# Antibody mutants against an Arthrobacter DUF2087 protein

A glutamate on a helix near the N-terminus marks this site on the DUF2087 domain-containing protein of Arthrobacter terrae. The starting binder, an antibody Fv, meets it with the backbone of CDR-H2. All structures and binding effects described here come from computational prediction, not laboratory measurement.

Target: MLTGIPRNAADRDEVLAHLVIRLFGTEDVLSEPEVNRLLSTVTADVPTLRRALVDFAFLRRDRDGSLYWRTA

Starting Fv: VH: EVQLVQSGGGLVKPGGSLRLSCAASGITISSSATSWVRQAPGKGLEWVSVIYRLGLILYADSVKGRFTISRDNSKNTLYLQMNSLRAEDTAVYYCARNSDNPESYRAFEYWGQGTLVTVSS VL: DIQMTQSPSSLSASVGDRVTITCRASQSINYYLNWYQQKPGKAPKLLIYAASNLQSGVPSRFSGSGSETEFTLTISSLHPDDFATYYCQQAYSVPSITFGQGTKVEIK

The two are predicted to dock like this:
Amino acid sequence: MLTGIPRNAADRDEVLAHLVIRLFGTEDVLSEPEVNRLLSTVTADVPTLRRALVDFAFLRRDRDGSLYWRTA
Amino acid sequence: EVQLVQSGGGLVKPGGSLRLSCAASGITISSSATSWVRQAPGKGLEWVSVIYRLGLILYADSVKGRFTISRDNSKNTLYLQMNSLRAEDTAVYYCARNSDNPESYRAFEYWGQGTLVTVSS
Amino acid sequence: DIQMTQSPSSLSASVGDRVTITCRASQSINYYLNWYQQKPGKAPKLLIYAASNLQSGVPSRFSGSGSETEFTLTISSLHPDDFATYYCQQAYSVPSITFGQGTKVEIK
């Protein structure tokens, strides 16, 4: 269970990359509830982790925020 | 001060192998992310691979399955094992270490002097 | 895959000239854009990080601006030491870190 996102940028990238590879398929296109369900398996603070994955470009979401997918 | 000293390049035939080394002083390799970046003659820069502090490794698609990044923390040295070399792998290879500054998002602050790898019949 | 396109590919300028180099991204990269200087036979040197922040030890005549898809590097008054090739680098997406093709600044 993740207790926090590292403050060091390289460590943060390492943790976020590991999580995105572990939890999401390269061809997955997911709703926000589906993303939240996956993230809830590794954190109690799903909104913070979901925002970090988007902010640091490990997930992308559409303009309406309805769909999510892995970047590259 | 901070130095990344590279070695291990040379001329090799297609299908051959080489191992590049990057020895650091004044900074610890394993305390952050360290990458290989290459530059074909007369061309631009291309990221090759990264190893992170806890050991996550990522590769560019062009080298995946052929190149292996590694490090030896006791020698403060980064390595790139290059197998199944092709003519298009001909380049100057740089080791590059990420900045420790959290505001320098994924910037390469420290660079080795470069090592030429030539893959030719 | 994020493609970075620099313009111009090369330019000739005189000492004292104002020089502007443009870097365009194929998709939004927010402000995650770095600039490097490279002289022949040497490794790249970090100049600007996060679009507009001057790296320590870099002269104040260098500045960066832009966001999303369009970025500029400006040298306010060119010095002899500034004749080099300049590269932008998107730092938005890992592992797809990519560089622009470079802009060569030559003496007129």

H: and L: mark the binder's heavy and light chains, and unprefixed residues, such as that glutamate, E14, are the target's. Numbering is sequential along each chain and follows no antibody scheme. Each mutant is compared with the parent, the best design so far.

## 1. H:Y52N

H:Y52N is predicted to bind far worse. The CDR-H2 tyrosine lies against D13 and E14, whereas the mutant cannot be placed reliably on the target. Asparagine probably offers too little surface to replace the ring.

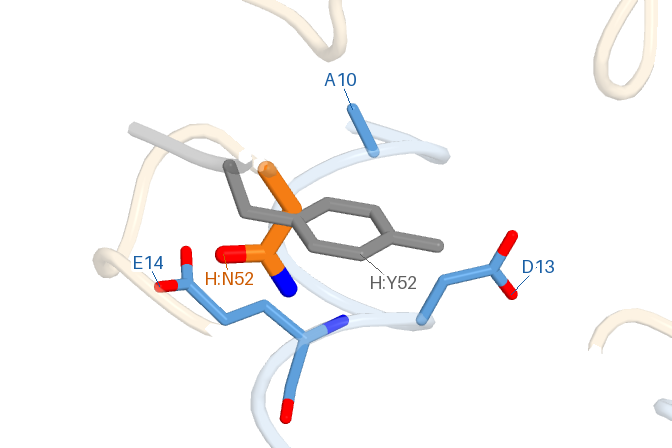
H:Y52N overlaid on the parent's pose, with the old side chain gray, the new one orange, and target residues A10, D13 and E14 blue. In every panel, a dashed line is a polar contact in that particular model; the text goes by what most predictions agree on, which may be fewer bonds.

## 2. L:Y92I

L:Y92I ranks better and becomes the parent. In CDR-L3, the tyrosine rests on A57; isoleucine keeps that contact and also reaches T71. A compact, branched hydrophobe seems to fit the methyl groups of these loop residues well.

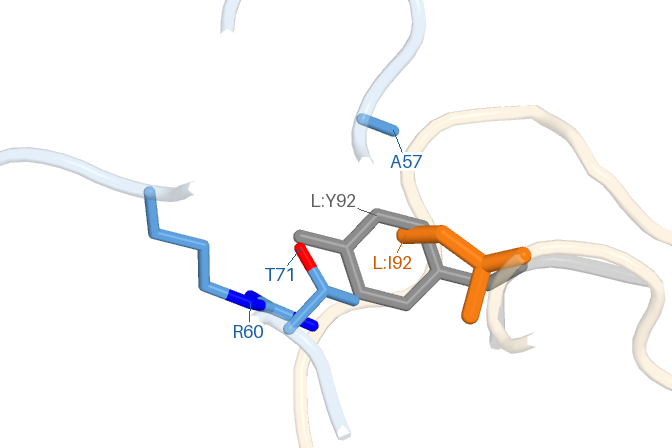
L:Y92I with A57, R60 and T71, the old binder overlaid on the new pose.

## 3. H:Y52A

With H:Y52A, predicted binding is far weaker. The parent's ring packs against E14, and trimming it to a methyl group leaves no dependable pose. As with asparagine, lost packing is the likely cause.

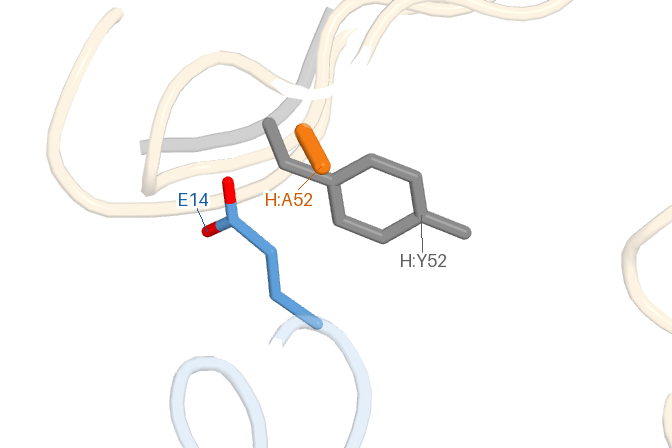
H:Y52A beside E14, overlaid on the parent's pose.

## 4. H:L56H

H:L56H is a much poorer predicted binder. This CDR-H2 leucine hydrogen-bonds to E14 through its backbone and lies across E14, A17 and H18. The mutant's placement is uncertain, but a flat, polar imidazole plausibly matches this helix face less well than an aliphatic side chain.

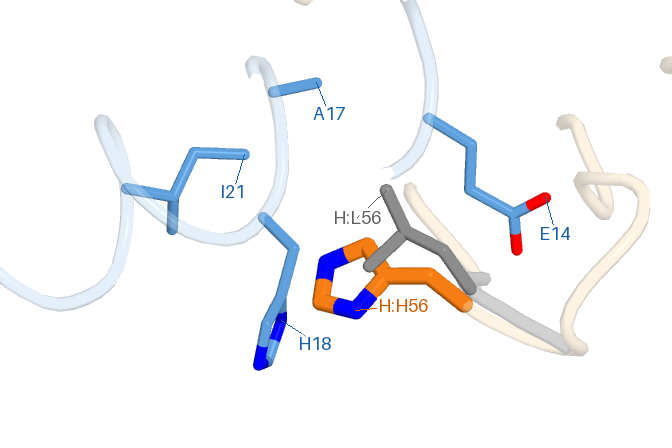
H:L56H on the parent's pose, with E14, A17, H18 and I21.

## 5. H:S32N and L:Y31N

Together, H:S32N and L:Y31N are predicted to bind better, and both are carried forward. The CDR-H1 residue only grazes A10 before and after, and the CDR-L1 residue has no lasting target contact in either form. Elsewhere, L:P95 gains packing on I21. The benefit may be indirect, and neither mutation can be credited alone.

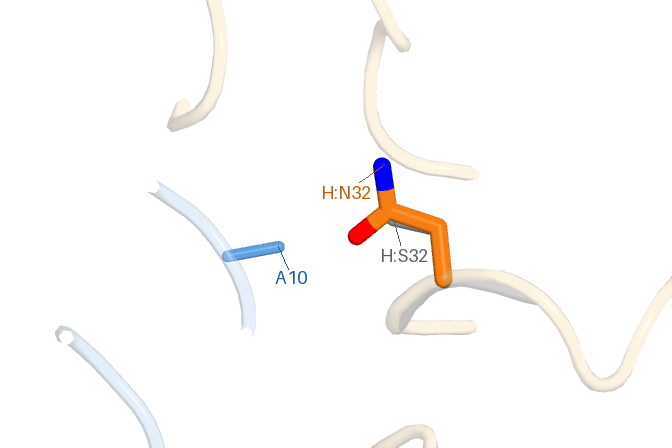
H:S32N beside A10.

## 6. H:R53G and H:G55K

The combination of H:R53G and H:G55K ranks far worse. In the parent, H:R53 forms a salt bridge with D11, and both CDR-H2 positions make backbone hydrogen bonds to E14. The replacements merely brush E14, although H:N32 now packs on A10 and H:L56 on A17. Losing the charge pair, or the glycine's freedom to turn the loop, could each be responsible.

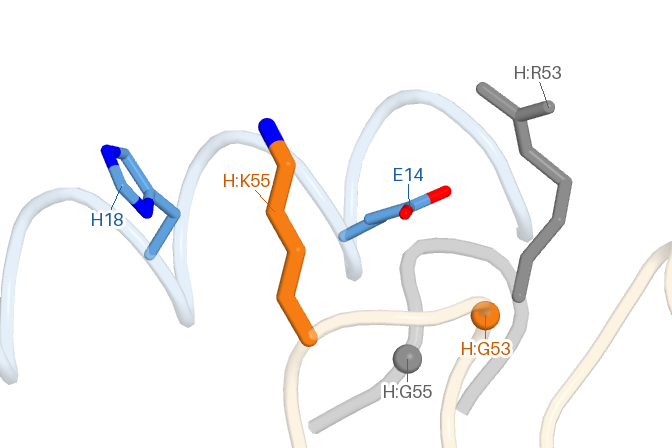
H:R53G and H:G55K with E14 and H18, the old binder overlaid on the new pose.

## 7. H:L54K and H:N98R

Predicted binding is much weaker for H:L54K with H:N98R. In CDR-H2, H:L54 packs on E14 and bonds to it through the backbone, while H:N98 in CDR-H3 makes no consistent target contact. The mutant has no trustworthy pose, and the two effects cannot be separated. Added positive charge is apparently not enough to suit this acidic site.

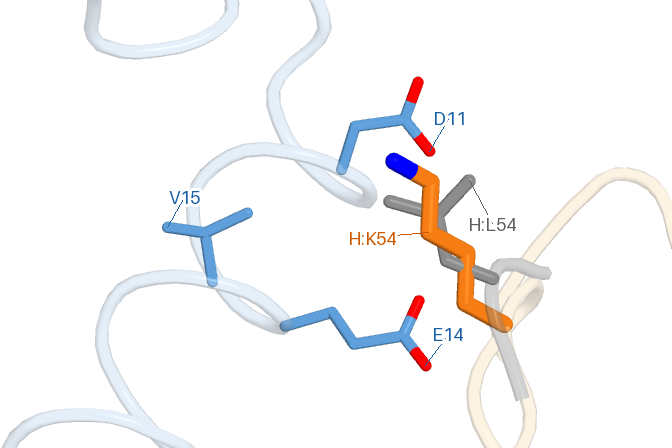
H:L54K with D11, E14 and V15.

## 8. H:E103K

H:E103K ranks about the same, so the parent stays. Neither side chain at this CDR-H3 position engages the target steadily, which may be why reversing the charge matters so little.

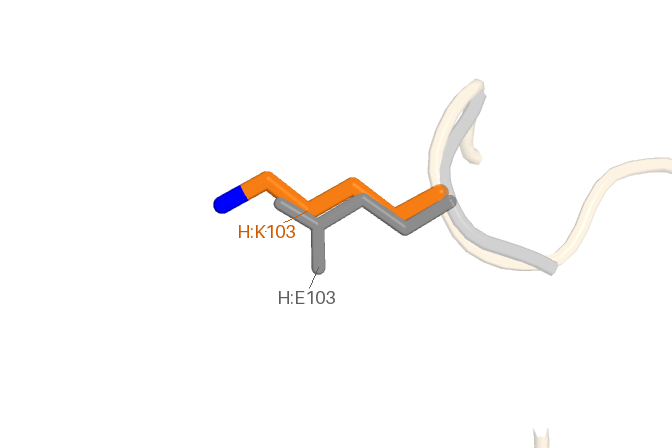
H:E103K, with no target residue near enough to draw.

## 9. H:L54G

H:L54G is predicted to bind far worse. Glycine keeps the backbone hydrogen bond to E14 but loses the leucine's packing there, and the pose shifts. H:R53 loses its bond to E14, H:L58 leaves I21 and H:Y105 leaves D13. New packing of H:Y52 on D13, H:L56 on A17 and L:P95 on A72 does not compensate. The leucine probably holds the loop in register on the helix.

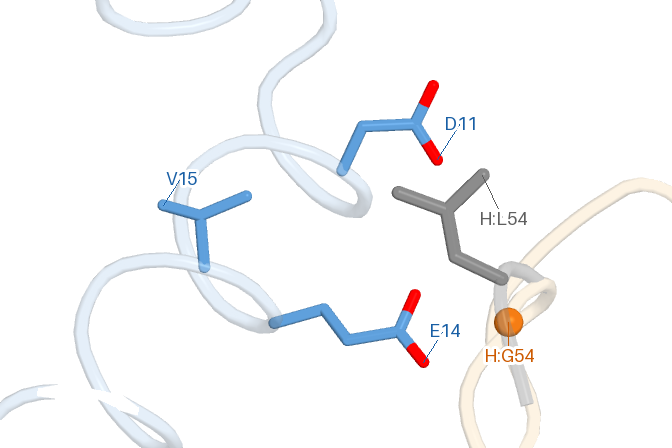
H:L54G with D11, E14 and V15.

## 10. H:Y52F

H:Y52F leaves predicted binding essentially unchanged and is not kept. Phenylalanine lies against E14 as tyrosine does. Set beside the asparagine and alanine mutants, this suggests that the ring matters and the hydroxyl is dispensable.

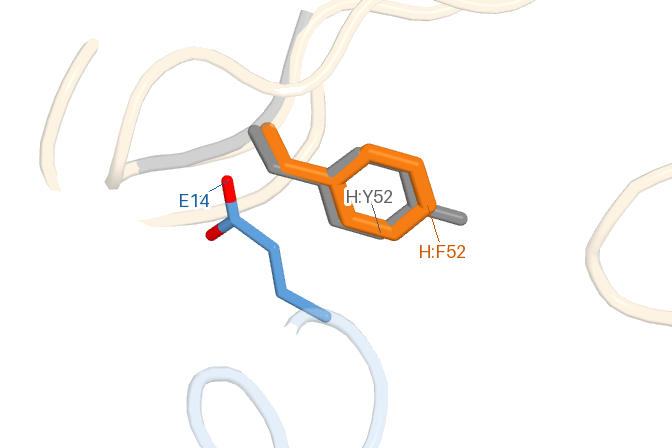
H:Y52F beside E14.

## 11. L:I97T

L:I97T is a better predicted binder and becomes the new parent. Neither isoleucine nor the smaller, more polar threonine keeps a contact with the target from this CDR-L3 position, and L:P95 loses its packing on I21. The contacts do not explain the gain.

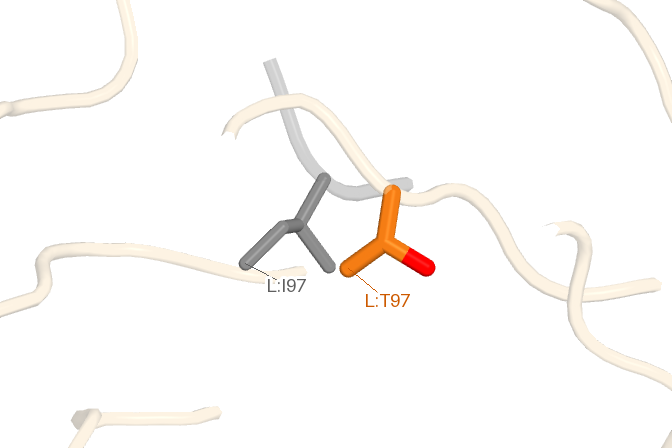
L:I97T, with no target residue within drawing range.

## 12. H:L58N

H:L58N ranks roughly level with the parent and is not adopted. The CDR-H2 leucine's contact with I21 disappears, as do H:L56 packing on H18 and the L:Q27 hydrogen bond to R60. In exchange, L:S93 bonds to the backbone of A72, L:V94 meets D13 and L:P95 returns to I21. These light-chain gains may offset the losses.

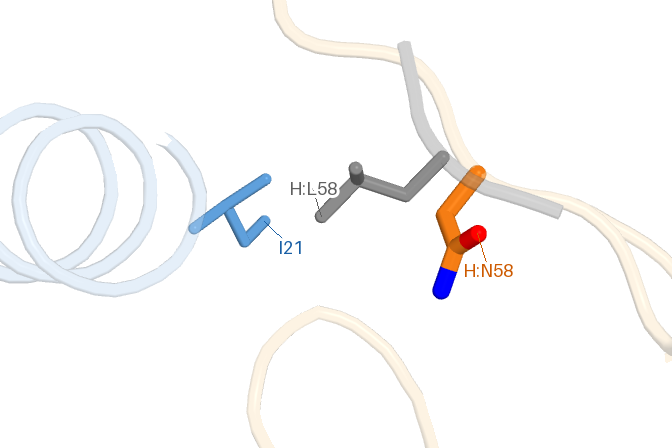
H:L58N beside I21.

## 13. H:L56P

With H:L56P, the Fv ranks far worse. Leucine bonds to E14 through its backbone and covers E14 and H18, whereas proline lies on V29, L30 and L67 in a different pose. Proline has no amide hydrogen to donate and restricts the backbone, either of which could undo the grip on E14.

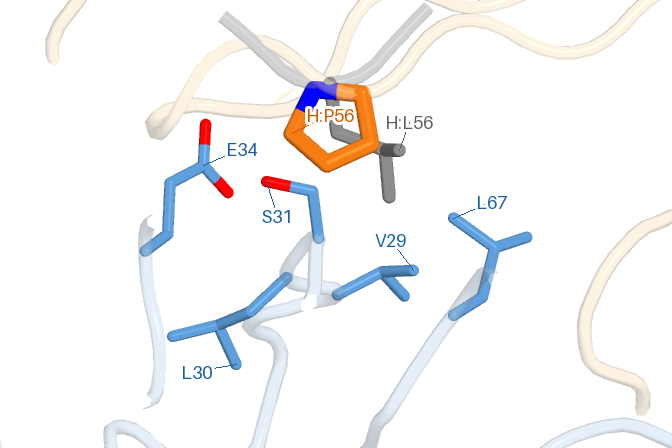
H:L56P with V29, L30, S31, E34 and L67, the old binder overlaid on the new pose.

## 14. H:Y52F

H:Y52F, now on the parent carrying L:I97T, again ranks about the same. Packing against E14 persists, and L:S93 gains a hydrogen bond to the backbone of A72. The hydroxyl again appears to add little, and the parent keeps its tyrosine.

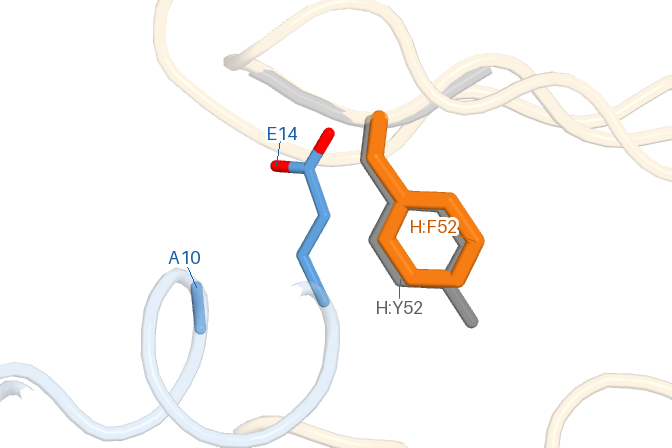
H:Y52F with A10 and E14.

## 15. H:Y52H and H:R53K

Pairing H:Y52H with H:R53K gives a far poorer predicted binder. Yet histidine still packs on E14, and lysine keeps both the D11 salt bridge and the backbone bond to E14 while adding packing on D11. H:L56 gains A17, L:V94 gains A17 and I21, and L:Q27 loses its hydrogen bond to R60. These changes do not readily account for so large a drop, and neither mutation can be singled out.

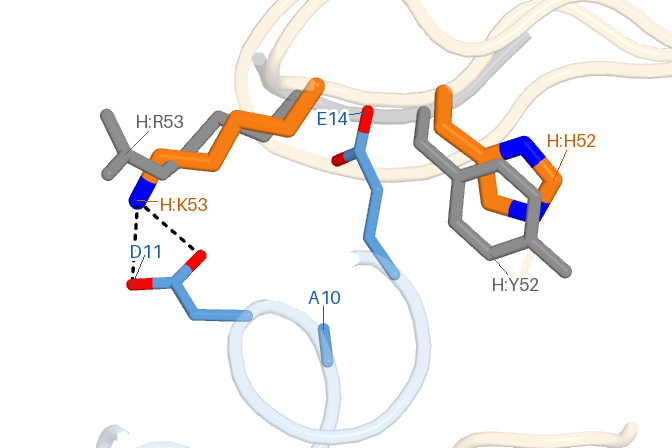
H:Y52H and H:R53K with A10, D11 and E14.

## 16. H:Y105R

Predicted binding is far weaker with H:Y105R. The CDR-H3 tyrosine rests on A9 and D13, but arginine finds no stable contact, despite a charge opposite to that of D13. This spot seems to favor a ring over a long, flexible cation.

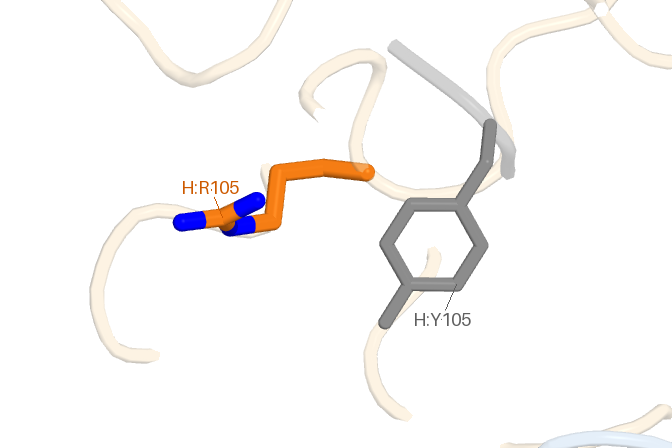
H:Y105R, the old binder overlaid on the new pose, with no target residue close enough to draw.

## 17. L:S28G

L:S28G is predicted to bind about as well as the parent, which is retained. Serine and glycine both hydrogen-bond to R60 through the CDR-L1 backbone, so the side chain is probably unnecessary for that bond.

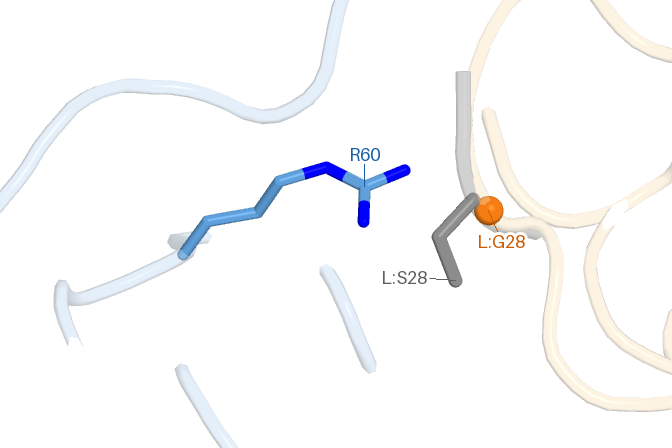
L:S28G beside R60.

## 18. H:Y105H

H:Y105H ranks about even with the parent and is not carried forward. Histidine keeps the packing on A9 and trades packing on D13 for a hydrogen bond to it. Unlike arginine, a smaller polar ring appears able to stand in for tyrosine.

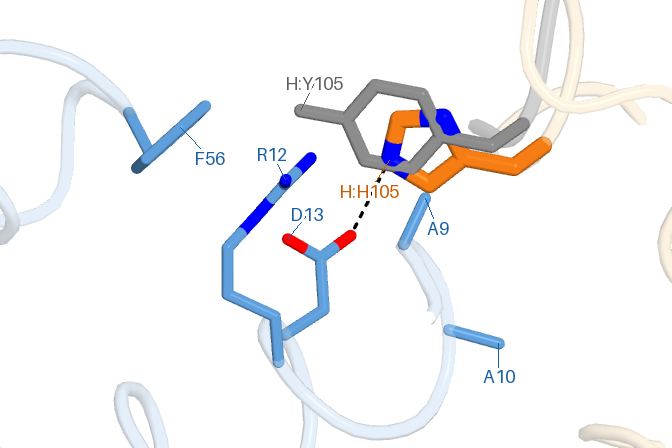
H:Y105H with A9, A10, R12, D13 and F56.

## The final design

The best design is mutant 11, which carries H:S32N, L:Y31N, L:Y92I and L:I97T. It ranks far better than the starting Fv, and its interface is predicted with confidence.

Final Fv: VH: EVQLVQSGGGLVKPGGSLRLSCAASGITISSNATSWVRQAPGKGLEWVSVIYRLGLILYADSVKGRFTISRDNSKNTLYLQMNSLRAEDTAVYYCARNSDNPESYRAFEYWGQGTLVTVSS VL: DIQMTQSPSSLSASVGDRVTITCRASQSINNYLNWYQQKPGKAPKLLIYAASNLQSGVPSRFSGSGSETEFTLTISSLHPDDFATYYCQQAISVPSTTFGQGTKVEIK

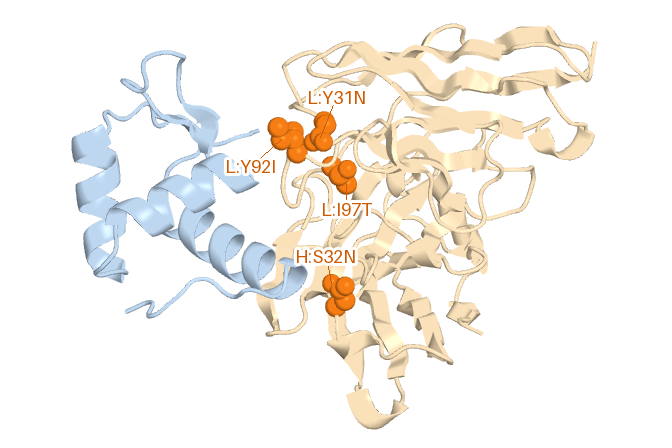
The final complex, with the target pale blue, the binder pale orange and side chains that differ from the start as orange spheres.

## What this target wants

The predictions favor a CDR-H2 loop that holds E14 through the backbone of H:R53 to H:L56, supported by tyrosine or phenylalanine at H:52 and leucines at H:54 and H:56. H:R53, paired with D11, and H:G55 are safest left alone, although each was changed only alongside another mutation.

In CDR-H3, the models favor tyrosine or histidine at H:105 against A9 and D13. H:R106, never varied, forms a salt bridge with D13 and bonds to the backbone of F56. On the light chain, isoleucine is preferred over tyrosine at L:92, against A57 and T71, while L:Q27 and the backbone of L:S28 bond to R60. L:I97T and the paired H:S32N and L:Y31N are also favored, for unclear reasons.

H:58, H:103 and L:28 tolerate the substitutions tried. The predictions disfavor small side chains at H:52, glycine at H:54, histidine or proline at H:56, and arginine at H:105. Although the helix is acidic, no mutant that adds positive charge ranks better, which suggests putting shape and backbone hydrogen bonds first.